# Tuning an antibody against a Fusarium A/B barrel protein

The target is a stress-response A/B barrel domain-containing protein from Fusarium.

Target sequence: MANRIHRITMFKMPSKDDQAVLLEQYNKLSANQQKDGKPYILSMVVGAADEDARSQGYHFVSKTEFASMEDMKYYDDECKAHNDLKTAVKTLGVQGVLTIYFKPQAIGGVDNA

Starting antibody Fv, with heavy chain (HC) and light chain (LC) each numbered sequentially: VH: EVQLVQSGAEVKKPGESLKISCKGSGYTSTRYLMHWVRQAPGQRLEWMGSINSSDGKPAYNQKFKDRFVFSLDTSVSTAYLQISSLKAEDTAVYYCARHTETGMEYWGQGTTVTVSS VL: DIQMTQSPSSVSASVGDRVTITCSASQGVYGDLNWYQQKPGKAPKLLIYHAKYLQSGVPSRFSGSGSGTDFTLTISSLQPEDFATYYCQYDNLFYSTFGGGTKLEIK

Predicted structure:
Amino acid sequence: MANRIHRITMFKMPSKDDQAVLLEQYNKLSANQQKDGKPYILSMVVGAADEDARSQGYHFVSKTEFASMEDMKYYDDECKAHNDLKTAVKTLGVQGVLTIYFKPQAIGGVDNA
Amino acid sequence: EVQLVQSGAEVKKPGESLKISCKGSGYTSTRYLMHWVRQAPGQRLEWMGSINSSDGKPAYNQKFKDRFVFSLDTSVSTAYLQISSLKAEDTAVYYCARHTETGMEYWGQGTTVTVSS
Amino acid sequence: DIQMTQSPSSVSASVGDRVTITCSASQGVYGDLNWYQQKPGKAPKLLIYHAKYLQSGVPSRFSGSGSGTDFTLTISSLQPEDFATYYCQYDNLFYSTFGGGTKLEIK
């Protein structure tokens, strides 16, 4: 079983109205994402951050999972739905973006035990 | 029909200031990202920065963080570029451009600025 | 900061020729690359966005390709109205930069 690529993108975006627009853009991404006519993003979880002093000013997070580095590269370079999201975000009050990705090195939790 | 109309040409002396306006019309949305792009005579296009209508906050190319100020007056759909302490090297055509889902799709006609002694 | 290098800096070609212009980025740009046409005394015109998509109203003889760091604008059959300077642009959320331009002259 191939390990998934896990990816986290977080946004510094203080406007609640802008966060709602970004959420709608992620809904469009979920509906329209495709590679060779088929959905390829294995998991996508998106939400506004709850208030916490440790959040370092990040207000919004998306977590995506891909089957391979090739699919994540396609997401970055060629995915029309993702490119549409990236362009739409340029009209929003974004003050910072952090993106990291990784393969699981440890897996746990009650549901995975 | 989306249009961006810039203020007219300026002839200035070193040390003076100027303010270029860029008035937009034909928009269906109040959300936009306005870019400023400079082109000195015979030179490449040079991105100066942008200003976002949603929060009014500018982002500057590091080269243009000093003496250049972007602002908006959303009540009249107008973006402004203010240049202070003009230098001869500021001689250029200055464009505003509105970013859409695709890119910098709509451009003003350009404002020619000449700074000479 | 990302540097955008265009090649060639100028090219002379005849009507009907196939013309290829390249743009190289100093690091990966994740498909955030646009192409513009600029005629003398005029504002630039958006031709291609996201490396390969044709802007509305642009003739189908224009096409874009490439990924990662290396990108190409192709004019399949050069027309007299294509005399212009062409710019690639890295179009990131917080930063943008243009290539040095390629001047296309009609023989």
């Amino acid at each position: 079983m191939a390990n998934r690529i896990h990816r986290i993108t977080m946004f510094k975006m203080p406007s609640k109205d802008d966060q709602a627009v970004l959420l709608e853009q992620y809904n469009k991404l979920s509906a329209n994402q495709q590679k060779d006519g088929k959905p390829y993003i294995l998991s996508m979880v998106v939400g506004a951050a709850d208030e916490d002093a440790r959040s370092q000013g990040y207000h919004f997070v998306s977590k995506t999972e891909f089957a391979s580095m090739e699919d994540m590269k396609y997401y970055d370079d060629e995915c029309k739905a993702h490119n549409d999201l990236k362009t739409a975000v340029k009209t929003l009050g974004v003050q910072g973006v952090l993106t990291i990705y990784f393969k699981p090195q440890a897996i746990g939790g009650v549901d995975n035990a | 029909e989306v249009q961006l109309v810039q203020s007219g040409a300026e002839v200035k002396k070193p040390g003076e200031s100027l303010k270029i306006s860029c008035k937009g019309s034909g928009y269906t949305s109040t959300r936009y990202l306005m870019h400023w792009v400079r082109q000195a005579p015979g030179q490449r296009l040079e991105w100066m920065g942008s200003i976002n209508s949603s929060d009014g906050k500018p982002a500057y190319n590091q080269k243009f963080k000093d003496r250049f100020v972007f602002s908006l007056d959303t009540s009249v759909s107008t973006a402004y570029l203010q240049i202070s302490s003009l230098k001869a090297e500021d001689t250029a055509v200055y464009y505003c451009a509105r970013h859409t889902e695709t890119g910098m799709e709509y451009w003003g006609q350009g404002t020619t600025v000449t700074v000479s002694s | 900061d990302i540097q955008m290098t265009q090649s060639p800096s100028s090219v002379s070609a005849s009507v009907g020729d196939r013309v290829t212009i390249t743009c190289s980025a100093s690091q990966g740009v994740y498909g955030d690359l646009n192409w513009y046409q600029q005629k003398p005394g005029k504002a630039p015109k958006l031709l291609i966005y996201h490396a390969k998509y044709l802007q509305s109203g642009v003739p189908s003889r224009f096409s874009g390709s490439g990924s990662g760091t290396d990108f190409t604008l192709t004019i399949s059959s050069l027309q007299p109205e294509d005399f212009a300077t062409y710019y690639c642009q890295y179009d990131n959320l917080f930063y943008s930069t243009f290539g040095g331009g390629t001047k296309l002259e009609i023989k």

All structures and binding outcomes here are computational predictions, and none has been measured.

## Along the target's helix

How does LC D32W fare against the starting design, our first template?

Prediction: about equally, so the template stays. LC Asp32, in CDR-L1, forms a salt bridge with the target's Lys86. Tryptophan instead rests against Lys86 and Lys90, while LC Leu93 loses contact with the target's Val94. Lysine offers a long hydrocarbon stem as well as a charge, so ring packing may compensate for the missing ion pair.

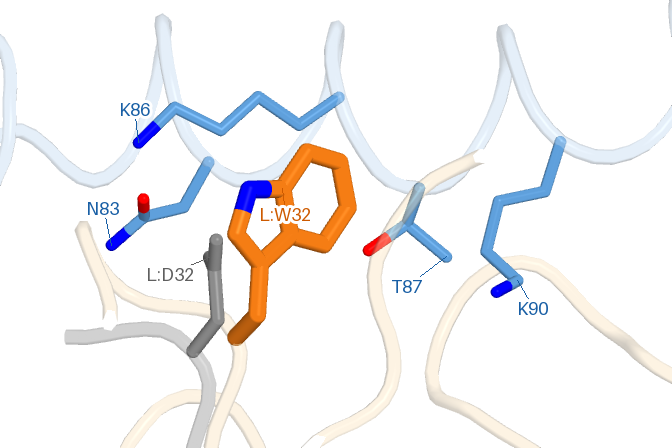
LC D32W near target Asn83, Lys86, Thr87 and Lys90, with the old side chain gray, the new one orange and target residues blue. Each close-up shows one of several predicted models, with close polar atoms joined by dashes; the description keeps to bonds found in a majority of the models.

I need a binder at least as good as the template. Does HC T100E clear that bar?

Prediction: yes, it surpasses the template and takes its place. HC Thr100, in CDR-H3, only grazes the target's Thr87, and glutamate likewise only grazes Thr91. Next door, however, HC His99 gains a hydrogen bond to the Thr87 backbone. The benefit may be indirect, coming from how the loop sits.

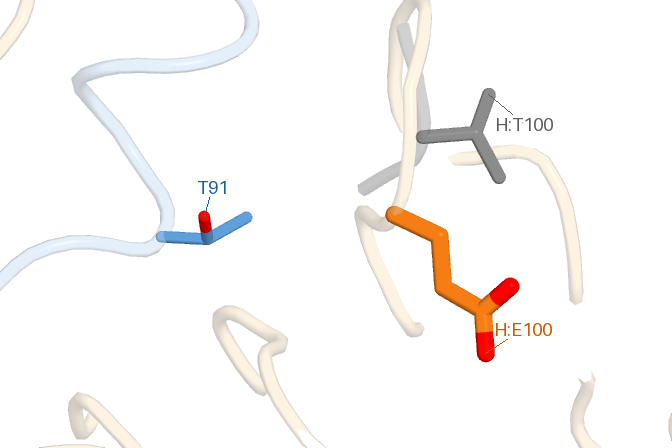
HC T100E beside target Thr91.

Is HC E100D deleterious to binding?

Prediction: no, it is neutral, and the glutamate stays. Aspartate keeps the negative charge on a shorter side chain and has the same faint contact with the target's Thr91. Precise reach seems unimportant here.

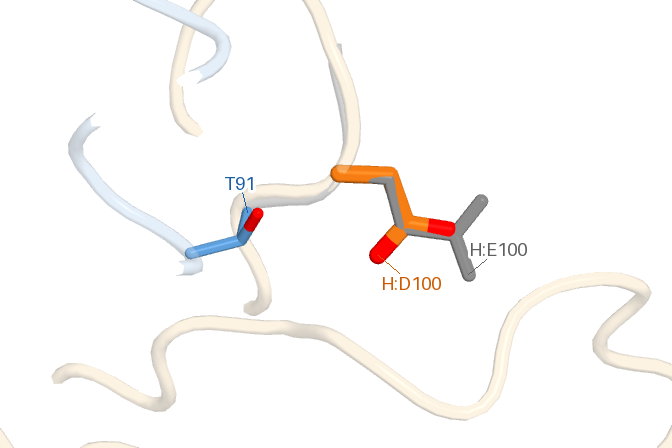
HC E100D beside target Thr91.

Should I expect LC N92G to boost binding?

Prediction: yes, a boost is likely, and this mutant becomes the template. Both asparagine and glycine at this CDR-L3 position make only glancing contact with the target's Lys90, and LC Leu93 actually stops packing against Val94. The contacts do not explain the gain, though glycine might let the loop adopt a more comfortable backbone shape.

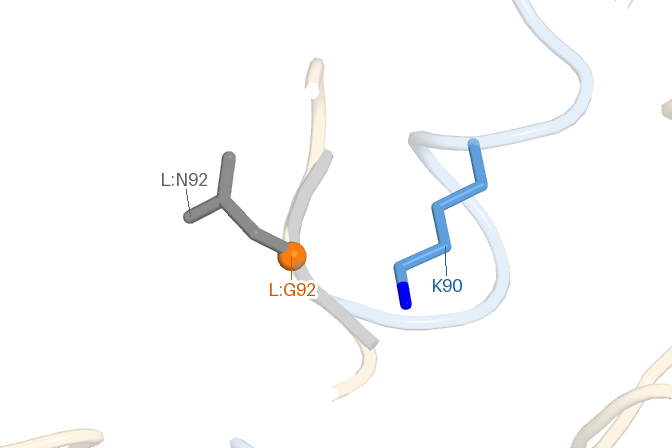
LC N92G beside target Lys90.

Is the HC H99Q mutant a stronger binder?

Prediction: no, it binds about as well, and histidine is retained. HC His99 lies against the target's Thr87 and Lys90 and hydrogen-bonds to the Thr87 backbone. Glutamine keeps only the Lys90 contact, and HC Glu101 also loses its backbone bond to Thr87. New contacts may offset this: HC Leu33 meets Lys90, HC Ser54 meets Leu92, and LC His50 switches from packing against Thr87 to hydrogen-bonding with it.

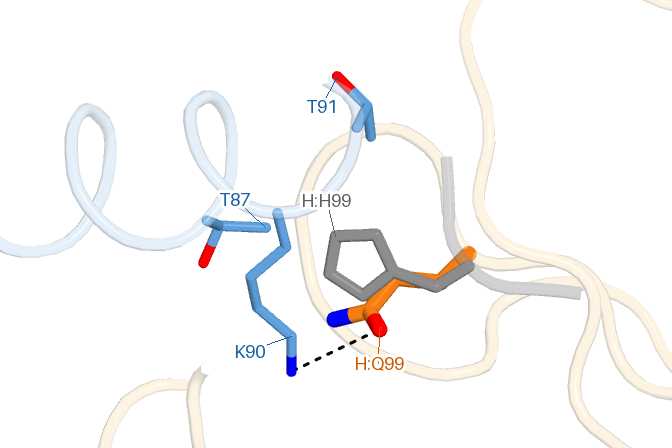
HC H99Q with target Thr87, Lys90 and Thr91.

## The target's strand and acidic patch

How does a mutant combining HC K57D, LC L93G and LC F94W compare with the template?

Prediction: it fares far worse and is set aside. In the template, LC Leu93 nestles against the target's Val89, Lys90 and Val97, while LC Phe94 covers the stretch from Val94 to Val97. Glycine has no side chain to fill that space, and tryptophan only brushes Val94. HC position 57, in CDR-H2, stays at the fringe of Gln95 with either charge. Lost hydrophobic packing is a plausible cause, although no single substitution can be blamed.

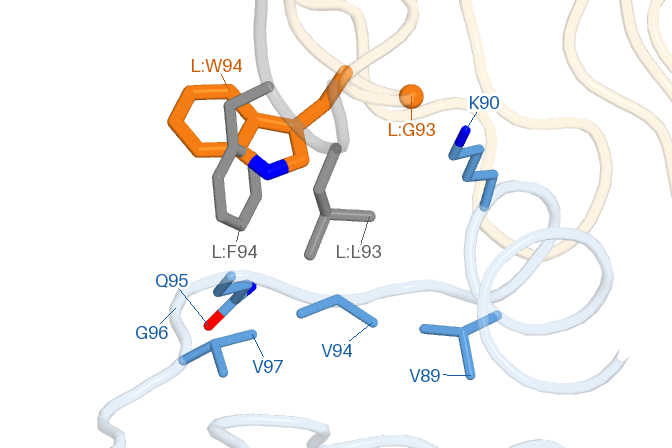
LC F94W and L93G with target Val89, Lys90 and Val94 through Val97.

Does LC G31R at least match the template?

Prediction: no, it falls far short. LC Gly31, in CDR-L1, has little contact with the target's Asp76 and Asp77. Arginine packs against Asp77, hydrogen-bonds to its backbone and forms a salt bridge with Glu78. Yet HC His99 and HC Glu101 both lose their hold on Thr87. Accommodating a long side chain here may shift the antibody along the helix, at a cost that the attractive local chemistry cannot repay.

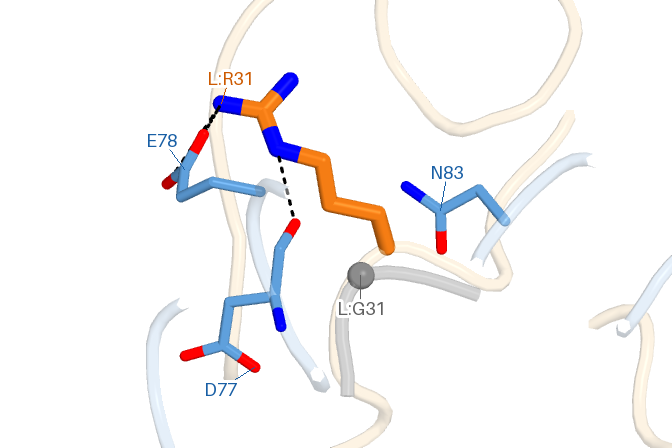
LC G31R with target Asp77, Glu78 and Asn83.

Is the combination of LC Y30R, G31R and F94Y deleterious?

Prediction: yes, severely, so the template is unchanged. LC Tyr30 packs against the target's Asp76 and bonds through its backbone to Lys86. Arginine instead puts a positive charge near that lysine, and LC Asp32 loses its salt bridge. LC Arg31 again engages Asp77 and Glu78. LC Tyr94 keeps the Gln95 contact and bonds to the Gly96 backbone, but leaves Val94 and Val97. Since G31R alone is predicted to be very costly, the other substitutions are hard to judge.

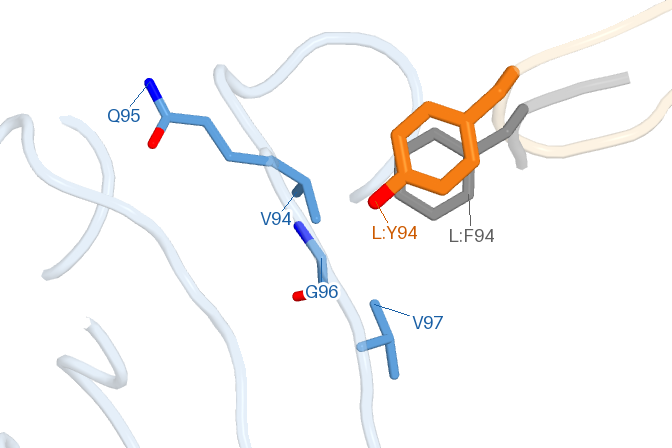
LC F94Y with target Val94, Gln95, Gly96 and Val97.

## The heavy chain around the end of the helix

Should I expect HC L33W to improve binding?

Prediction: no, expect a steep decline, and leucine stays. HC Leu33, in CDR-H1, only skims the target's Lys90 and Thr91 in this template. Tryptophan hydrogen-bonds to the Lys90 backbone, but HC Asn52 loses its own bond to that backbone and HC His99 comes away from Thr87. The large ring probably crowds neighbors that are already well placed.

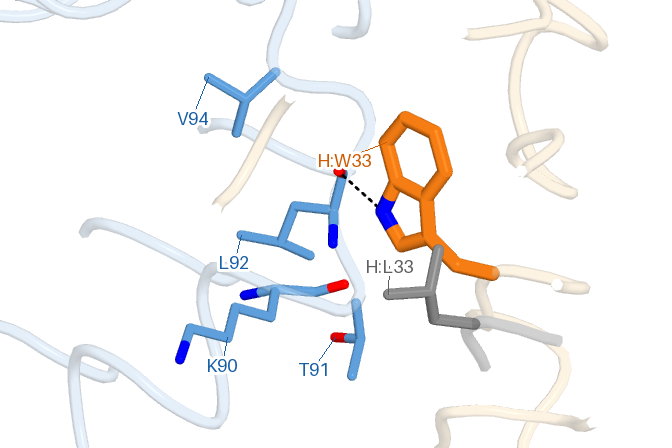
HC L33W with target Lys90, Thr91, Leu92 and Val94.

Is the mutant carrying HC Y32K, HC D55E and LC F94L a stronger binder?

Prediction: no, it is weaker and is not kept. HC position 32 remains marginal to the target's Thr91, while position 55 trades faint contacts with Gly93 and Gln95 for faint ones with Pro14 and Ser15. LC Leu94 preserves most of the phenylalanine's packing but misses Val97. HC Asn52 and HC His99 also lose their hydrogen bonds to the target's backbone. Those losses may explain the decline, but which substitution causes them is unresolved.

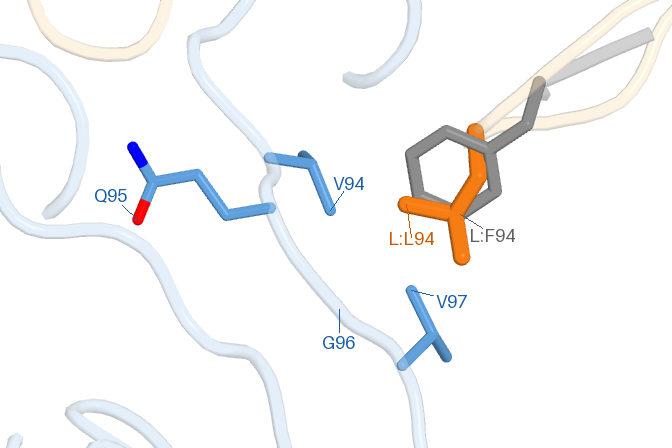
LC F94L with target Val94, Gln95, Gly96 and Val97.

How does HC H99F fare against the template?

Prediction: about equally, so histidine remains. Phenylalanine cannot form the histidine's hydrogen bond to the target's Thr87 backbone, but it packs against Thr87, Lys90 and now Thr91. As with glutamine, HC Glu101 loses its bond to Thr87 and LC His50 gains one. Contact with Lys90 is common to all three residues, suggesting that the exact chemistry is flexible.

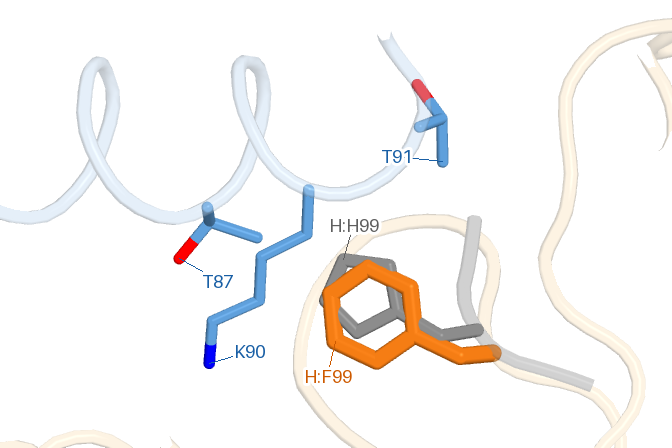
HC H99F with target Thr87, Lys90 and Thr91.

## The edges of the interface

Do HC D55S, LC Y30V and LC G31W together meet the template's standard?

Prediction: no, they miss it by a wide margin. HC Ser55 hardly reaches the target's Gly93. LC Val30 contacts Asp76 and Asp77 but lacks the tyrosine's backbone bond to Lys86, and LC Trp31 only brushes Asn83. HC Asn52 loses its bond to Lys90, and HC His99 again leaves Thr87. This fits the idea that LC position 31 dislikes bulk, though the tryptophan is not tested alone.

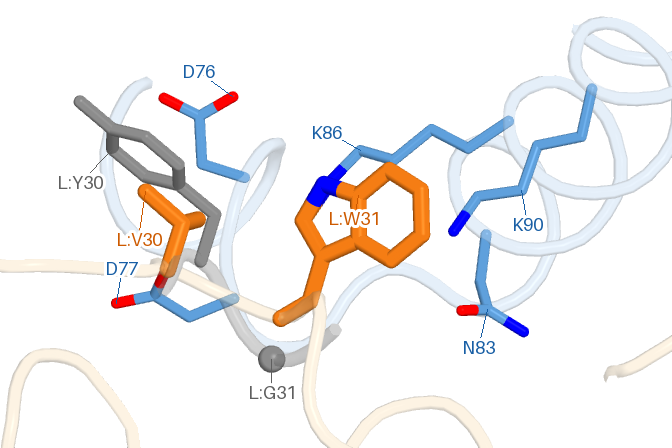
LC G31W and Y30V with target Asp76, Asp77, Asn83, Lys86 and Lys90.

Is combining HC D55L, HC E101K and LC Y30K deleterious?

Prediction: no, it is advantageous, and all three enter the template. Where HC Asp55 had only faint contacts, leucine packs against the target's Pro14 and Ser15 and bonds through its backbone to Gln95. HC Lys101 keeps the backbone bond to Thr87. LC Lys30 gives up the bond to Lys86 but lies against both Asp76 and Asp77, where a positive charge should be welcome. The gain comes despite some lost packing at LC Leu93 and Phe94, and the credit belongs to the set.

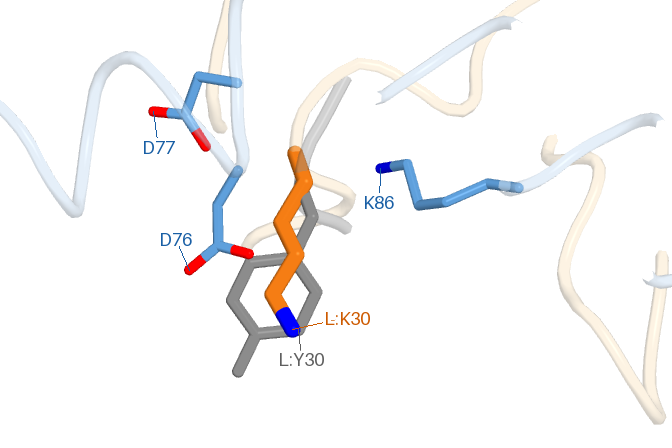
LC Y30K with target Asp76, Asp77 and Lys86.

Should I expect a boost from LC Y53W?

Prediction: no, expect no change, and tyrosine stays. Either ring at this CDR-L2 position rests against the target's Lys80. The larger one finds no additional partner, and HC Leu33 loses the Lys90 packing it has in the current template. Tyrosine appears to supply enough aromatic surface already.

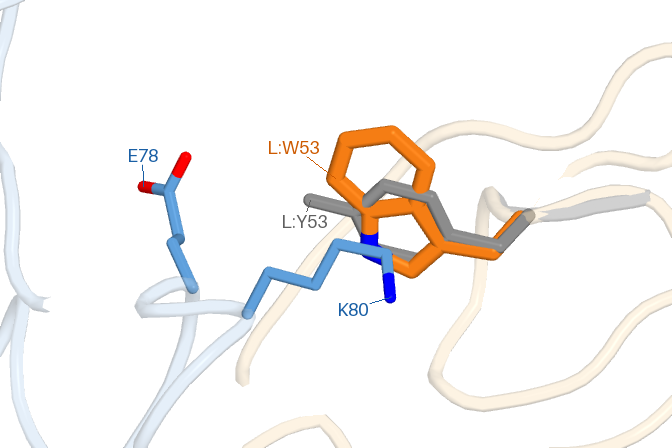
LC Y53W with target Glu78 and Lys80.

Does HC L55Q make a stronger binder?

Prediction: no, it binds about as well, so leucine is kept. Glutamine retains the backbone hydrogen bond to the target's Gln95 but drops the packing against Pro14 and Ser15. That packing therefore seems dispensable, and the position need not be hydrophobic.

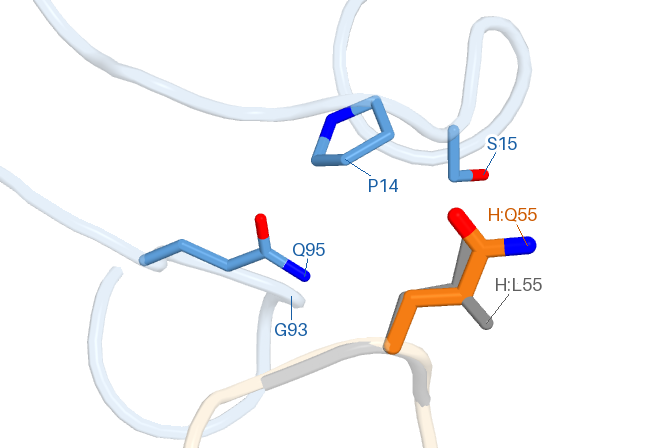
HC L55Q with target Pro14, Ser15, Gly93 and Gln95.

How does the mutant with HC L33Y, HC L55F and LC D32G compare with the template?

Prediction: it fares worse and is not adopted. HC Tyr33 packs against the target's Lys90, as leucine does. HC Phe55 keeps the Gln95 bond but leaves Pro14 and Ser15. LC Gly32 loses the Lys86 salt bridge without the replacement packing that tryptophan offers, and LC Lys52 loses its salt bridge to Glu78. The missing ion pairs could account for the decline, but the substitutions cannot be separated.

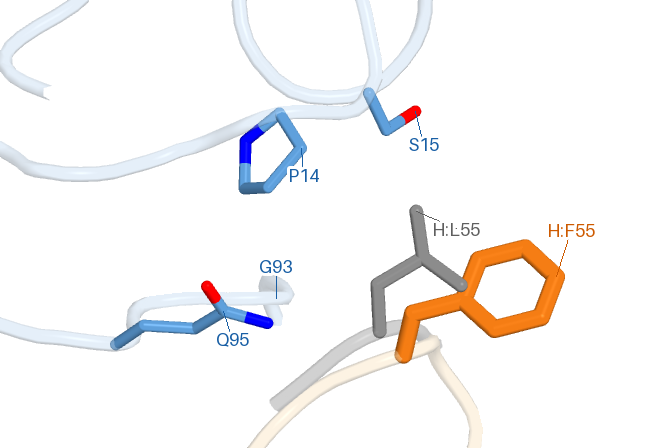
HC L55F with target Pro14, Ser15, Gly93 and Gln95.

## The complete interface

The best design carries HC D55L, T100E and E101K with LC Y30K and N92G. It is predicted to bind far better than the starting antibody, and its modelled interface is confident.

Final sequence: VH: EVQLVQSGAEVKKPGESLKISCKGSGYTSTRYLMHWVRQAPGQRLEWMGSINSSLGKPAYNQKFKDRFVFSLDTSVSTAYLQISSLKAEDTAVYYCARHEKTGMEYWGQGTTVTVSS VL: DIQMTQSPSSVSASVGDRVTITCSASQGVKGDLNWYQQKPGKAPKLLIYHAKYLQSGVPSRFSGSGSGTDFTLTISSLQPEDFATYYCQYDGLFYSTFGGGTKLEIK

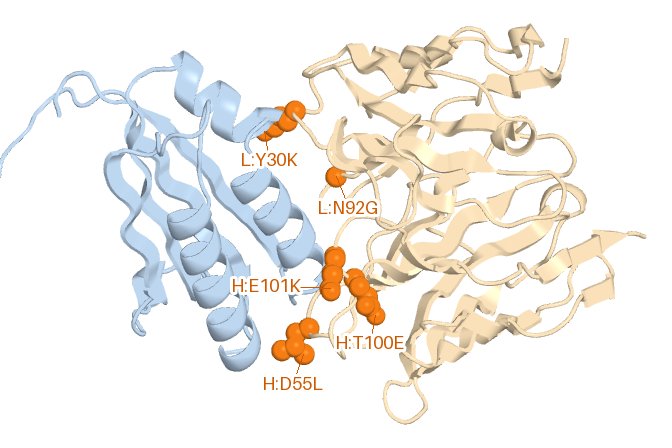
The final complex, with the target pale blue, the binder pale orange and side chains that differ from the start as orange spheres.

The predictions favor a close fit to the target's helix, especially Thr87 and Lys90. HC Leu33 and His99 pack against Lys90, LC Asp91 pairs with its charge, and HC Asn52 bonds to the backbone at Lys90 and Leu92. LC His50 holds Asn83 and Thr87. HC position 99 also accepts glutamine or phenylalanine, while an acidic residue at HC 100 and glycine at LC 92 seem to help indirectly.

Beside the helix, the models favor keeping hydrophobic LC Leu93 and Phe94 against the target's Val94 to Val97 stretch. Around the edges, they retain complementary charges: HC Arg31 for Asp18, LC Lys52 for Glu78, and LC Lys30 near Asp76 and Asp77. The target's Lys86 accepts aspartate or tryptophan at LC 32, and Lys80 accepts tyrosine or tryptophan at LC 53. Leucine or glutamine at HC 55 supports the backbone bond to Gln95.

The predictions argue most clearly against arginine at LC 31 and tryptophan at HC 33, and suggest caution with any added bulk at either site. Both substitutions make appealing new bonds while disturbing the existing grip on the helix.